Engineer: The target is a bacterial UspA domain-containing protein: MRTYLVVIDDSPESTLALRFAARRAARTGGGVMVLAIIPPQDFVAFGGVQATIEAEAREHAEEIVAAASDAVVQEGVTPQTLIKAGDPAEVVRDVIGASEEIAALVLATAATGAPGPLVAHFTGQDAGTLPCPVMLVPGGIDISRLDALS

The starting design is a 72-residue minibinder: MTIEEAALEFYRLYRRSKSMDYDELLDIAERLMRAMRKVPIGSPEYEFLRPLFEHFDRKALEAAEEEYRRNR

The two are predicted to dock like this:
Amino acid sequence: MRTYLVVIDDSPESTLALRFAARRAARTGGGVMVLAIIPPQDFVAFGGVQATIEAEAREHAEEIVAAASDAVVQEGVTPQTLIKAGDPAEVVRDVIGASEEIAALVLATAATGAPGPLVAHFTGQDAGTLPCPVMLVPGGIDISRLDALS
Amino acid sequence: MTIEEAALEFYRLYRRSKSMDYDELLDIAERLMRAMRKVPIGSPEYEFLRPLFEHFDRKALEAAEEEYRRNR
């Protein structure tokens, strides 16, 4: 089975990547893996602040994964879901390397401005070492156009 | 409000900072500066607040520069 890996966050473009992957998986009899990443903490916390920050980050990741899972189910696919902590690029590479079923990484660019850090990483100097293709969904794409293509 | 509660409030604002405009960013930076004055320099509290202040101060500058460029 060919599985599309989608990294989901709070951005509107990540939901476009998710929609594209879910519709492609539904039409090809493939799968979707939804990944949320809890990045390393930016700050040295003190007292009980650390535990609360970590708990809130996990809770938030659970919320966005649940919403993403529901959206994929609406497209007729039951997704696999993962929540991982760590550097986003390293986490993505580890997940792809651990699963032979992942046939593509699906990312979306921001509609304007700089592409996100994962897009920059996977289209930059080290792009040639990724063991699967990368599909980039433009964050400014018209939704009806996206649906016609998926 | 305890320093831990204030610190958590600032961290939660940090998580939403990408959607904030210049006035919001500047207000939070000023509140952070005032909070930093209430704790010893170099304390764990200070070292948590300082990078938050730097983040909001930098974002406010970027927002002001973007607005200036749009209005040229």

Where do they meet?

Analyst: Binder helices 1 and 3 face the target's loop from D42 to G47 and the following helix, including V49, T52, I53 and E56. All structures and binding changes here are computed, not measured.

Engineer: Binder R15 in helix 1 touches target H60, and E45 in helix 3 touches target F46. Is binding better or worse with R15Y+E45D?

Analyst: Much worse, most likely. No reliable complex emerges. A bulky ring may fit poorly at 15, or the shorter aspartate may miss F46.

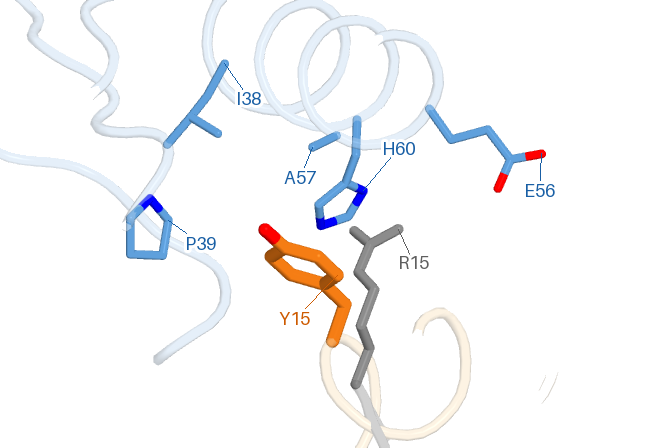
R15Y near target E56, A57 and H60, with the old side chain gray, the new one orange and target residues blue. The close-ups each come from a single predicted structure, whose polar contacts are dashed; some don't hold up in repeat predictions, and the text doesn't count them.

Engineer: In helix 1, Y11 contacts target F43 and I53, while Y14 contacts F43 and hydrogen-bonds to target D42. Does Y11H+Y14A gain binding?

Analyst: No, it is predicted to be neutral, so we keep the starting design. H11 retains I53 and A14 loses steady contact. Shifts elsewhere, such as binder L8 reaching I53, may compensate.

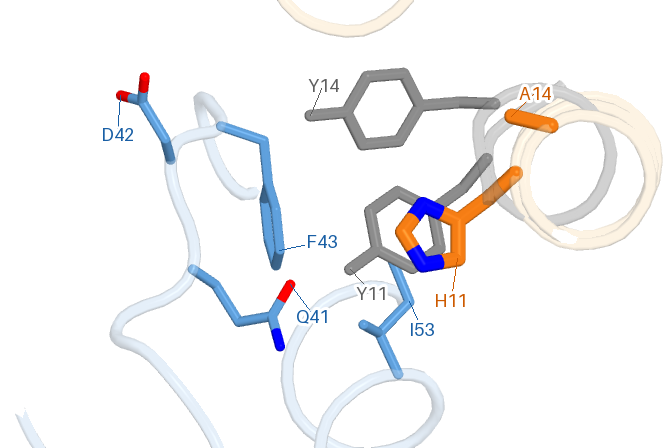
Y11H+Y14A beside target D42, F43 and I53.

Engineer: Also in helix 1, A7 sits against target F46, and L8 against target V49 and T52. Should A7S+L8Q improve the binder?

Analyst: No, expect a steep decline, with no dependable pose. Both substitutions bring polar groups to a largely greasy surface, where shedding water is probably costly.

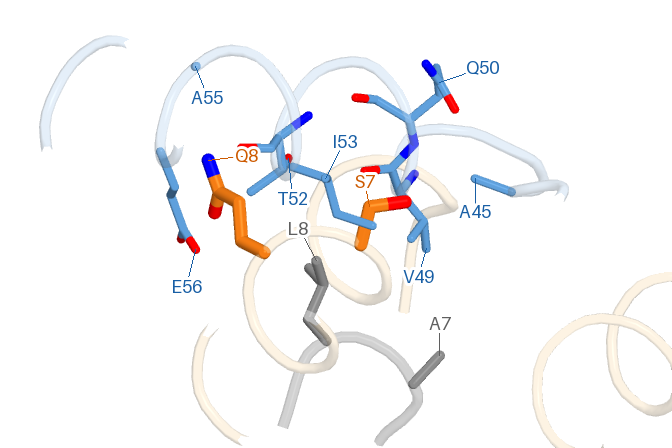
A7S+L8Q near target V49, T52 and I53.

Engineer: R15 meets target H60, and P44 in helix 3 meets target F46. Which way does R15S+P44F move binding?

Analyst: Sharply down, most likely, leaving the placement uncertain. Serine has little reach, and replacing proline may disturb helix 3, but either could be responsible.

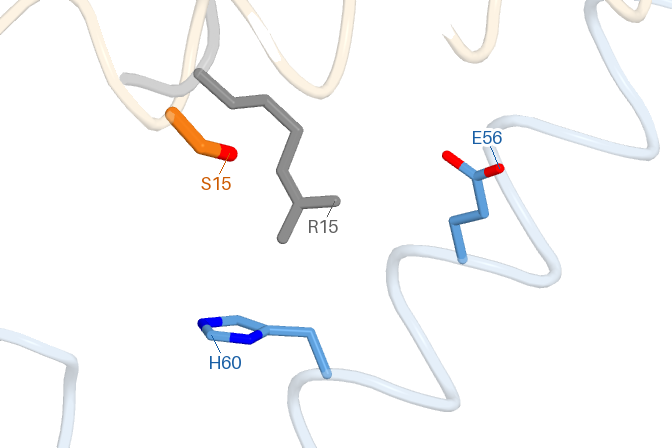
R15S near target E56 and H60.

Engineer: Y11 lies on target F43 and I53, and R15 on H60. Is Y11K+R15K a gain-of-binding variant?

Analyst: No, a large loss is predicted, without a settled pose. A charged lysine plausibly replaces a ring poorly on that hydrophobic patch, though R15K may contribute.

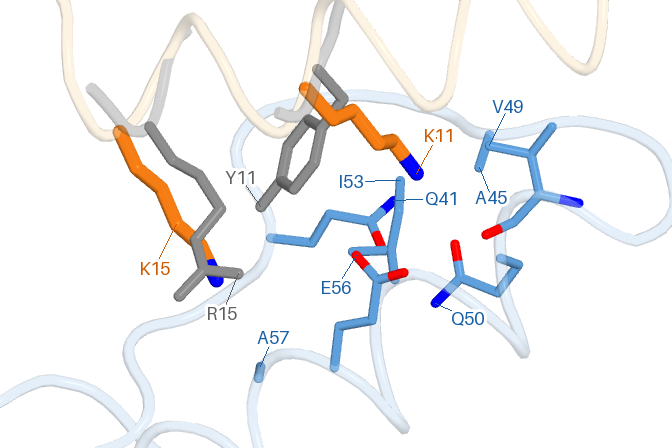
Y11K+R15K near target I53, E56 and A57.

Engineer: E4 in helix 1 touches target F46 and V49 and hydrogen-bonds to the target's G48 backbone. Binder F48 in helix 3 touches target F43, A45, F46, V49 and I53. Would E4L+F48D help?

Analyst: No, expect a severe decline and no trustworthy complex. Leucine cannot make that side-chain hydrogen bond, and aspartate puts charge in a hydrophobic cluster. Either could be enough.

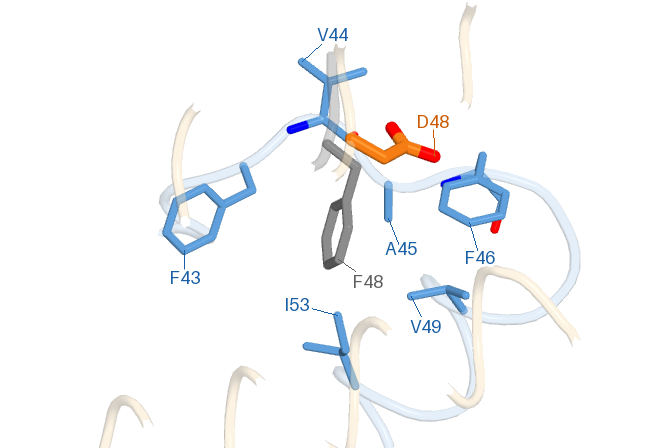
F48D among target F43, A45, F46, V49 and I53.

Engineer: And F48I alone, in that same cluster: better or worse?

Analyst: Far worse, most likely, with no convincing pose. Isoleucine is still hydrophobic, so the ring's size and flat shape seem to matter.

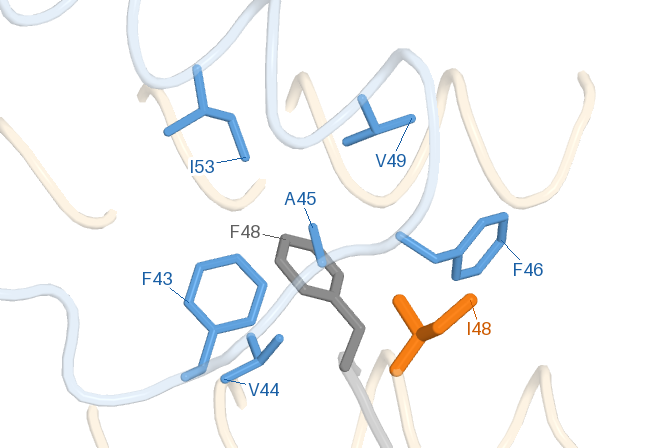
F48I among target F43, A45, F46, V49 and I53.

Engineer: I3 in helix 1 contacts target F46, and L52 in helix 3 contacts target F43. Does I3M+L52M count as a gain?

Analyst: No, it is predicted to lose heavily and has no clear placement. Flexible methionines may support those rings less well than branched side chains.

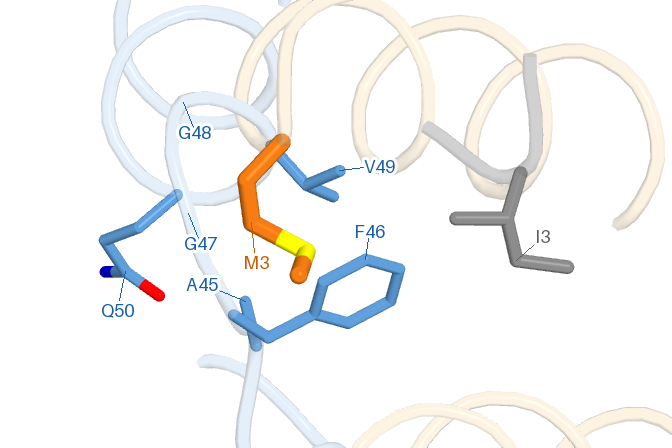
I3M near target F46, G47 and V49.

Engineer: P44 borders target F46, and binder F48 fills the hydrophobic cluster. Should we expect improvement from P44L+F48L?

Analyst: No, expect a large decline, with the pose unresolved. That fits a need for the ring at 48, although P44L clouds the comparison.

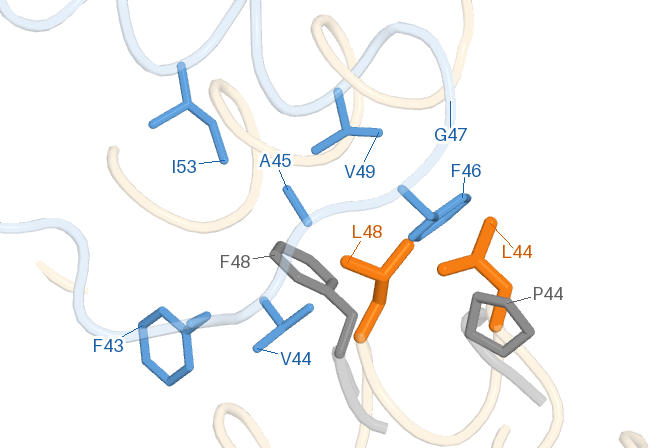
P44L+F48L near target F43, F46, V49 and I53.

Engineer: Y11 covers target F43 and I53, and R15 reaches H60. How does binding fare with Y11H+R15L?

Analyst: Better, most likely, and this becomes the working design. H11 keeps both contacts. L15 rests against target E56, A57 and H60, with a backbone hydrogen bond to H60, and binder R16 gains a salt bridge to target E63. Broader contact along the target helix may explain it, though neither substitution appears alone.

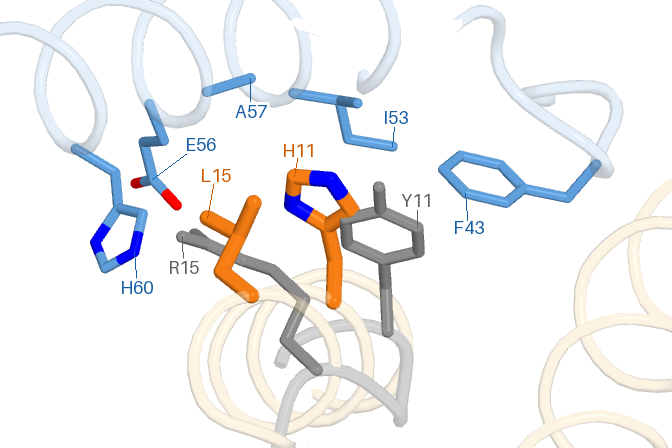
Y11H+R15L beside target F43, I53, E56, A57 and H60.

Engineer: L8 touches target V49 and T52, while R70 in helix 3 has no steady target contact. Is L8S+R70I a gain?

Analyst: No, the predicted loss is large, and no firm pose remains. As with glutamine, a polar residue at 8 probably sacrifices hydrophobic packing, but both came with another substitution.

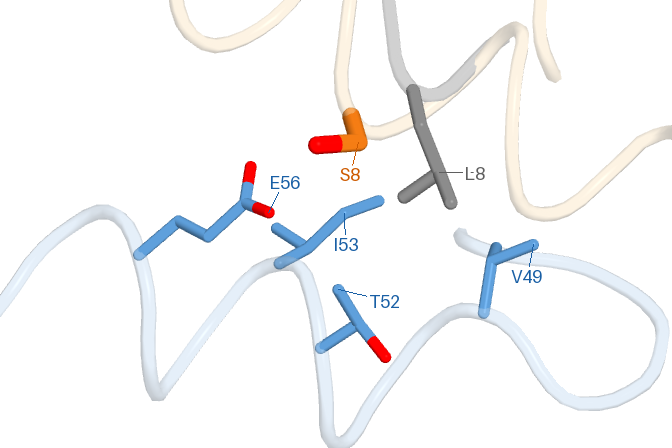
L8S near target V49, T52 and I53.

Engineer: L15 lies along target E56, A57 and H60. Would L15Y improve things?

Analyst: No, expect a decline. The binder repositions, Y15 only grazes target D42 and F43, and binder R16 no longer packs against H60. The larger ring apparently fits that helix less well than leucine.

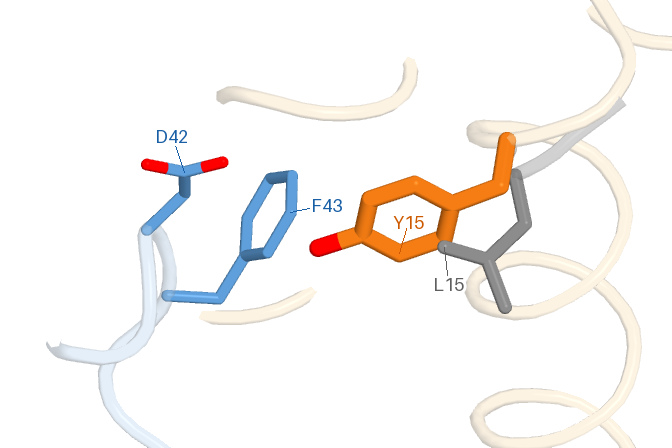
L15Y with target D42 and F43.

Engineer: Neither R31 in helix 2 nor A63 in helix 3 steadily contacts the target. Is R31M+A63V better or worse?

Analyst: Better, most likely, so it is the new working design. Both positions stay off the interface, yet the pose moves. Binder Y14 regains its hydrogen bond to target D42 and binder F48 regains target V49, while L15 loses A57 and its hydrogen bond. The effect is presumably indirect, perhaps through the binder's own packing.

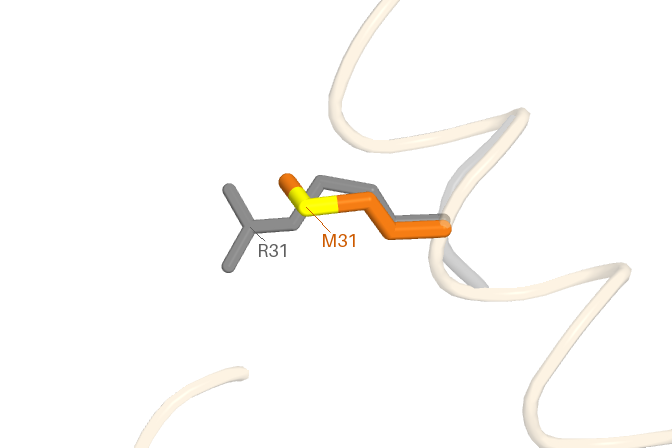
R31M, with no target residue close enough to draw.

Engineer: E4 touches target F46 and V49 and bonds to the G48 backbone, and E45 touches F46. Does E4I+E45A gain binding?

Analyst: No, a major loss is predicted, with no credible complex. Isoleucine, like leucine, forfeits the hydrogen bond, and alanine offers F46 less surface. Their effects cannot be separated.

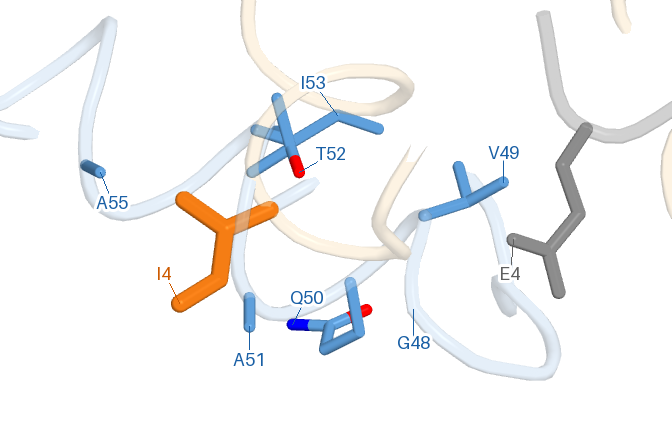
E4I near target G48, V49 and T52.

Engineer: P51 in helix 3 rests on target F43. Should P51D improve the binder?

Analyst: Yes, improvement is expected, and we carry it into the working design. D51 still touches F43, while binder H11 no longer does. The contacts don't explain the gain, though removing a proline may relax the helix.

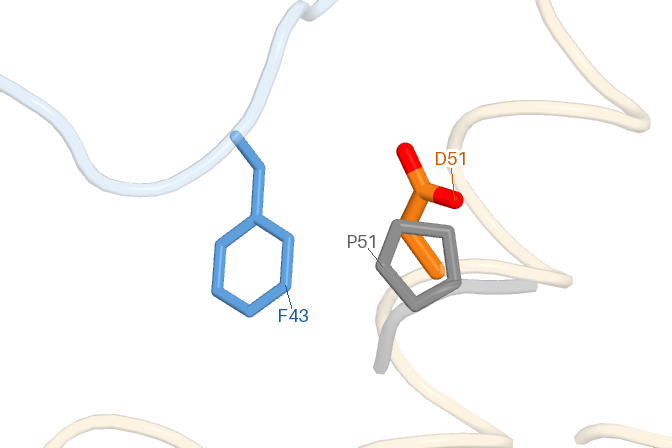
P51D beside target F43.

Engineer: Binder E45 and L52 contact target F46 and F43, respectively. Better or worse with E45R+L52M?

Analyst: Much worse, most likely, with no reliable placement. Charge reversal may hurt, but L52M also appears in an earlier losing pair, so either is suspect.

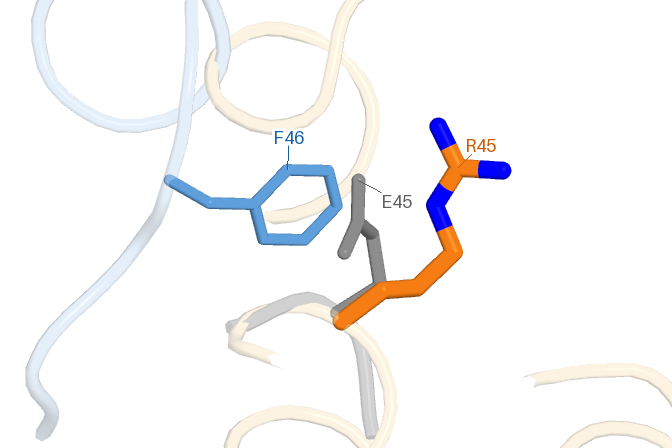
E45R beside target F46.

Engineer: A7 sits against target F46, and L52 against target F43. Is A7H+L52F a gain-of-binding variant?

Analyst: No, binding is predicted to drop steeply, without a believable pose. Both side chains grow and may crowd the target's rings.

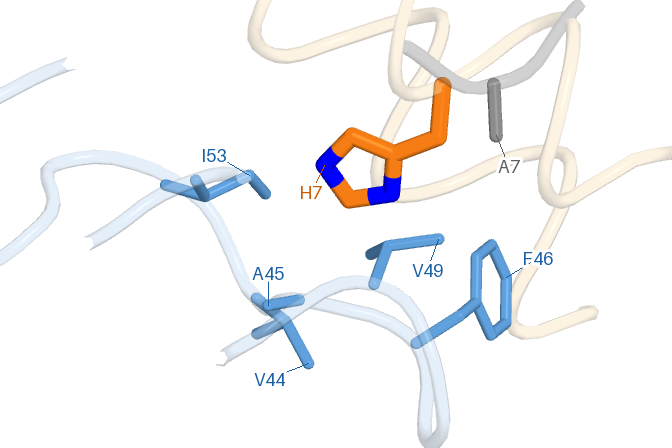
A7H near target A45, F46 and V49.

Engineer: Which design is best overall?

Analyst: The one carrying Y11H+R15L+R31M+P51D+A63V, with a confidently modelled interface and far better predicted binding than the start: MTIEEAALEFHRLYLRSKSMDYDELLDIAEMLMRAMRKVPIGSPEYEFLRDLFEHFDRKALEVAEEEYRRNR

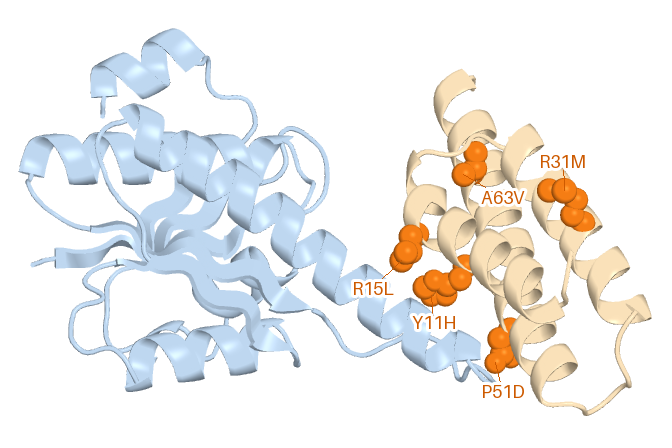
The final complex, with the target pale blue, the binder pale orange and the substituted side chains as orange spheres.

Engineer: What does this target want from a binder?

Analyst: The predictions favor close hydrophobic packing around target F43, F46, V49 and I53. Phenylalanine at binder position 48 is central, and even isoleucine replaces it poorly. Around it they favor a small A7 against target F46, leucine at 8 against V49 and T52, and leucine at 52 against F43, though that evidence comes from paired substitutions.

On the binder's polar side, E4 hydrogen-bonds to the target's G48 backbone, R12 pairs with target E56, and E45 lies against F46. Y14 bonds to target D42 but may be dispensable. Histidine suits position 11, aspartate beats proline at 51, and leucine beats tyrosine at 15, although L15 is not among the final steady contacts.

The predictions argue against losing the ring at 48 and, less certainly, against polar residues at 7 or 8, lysine at 11, added bulk at 7 or 52, and replacing the glutamates at 4 and 45.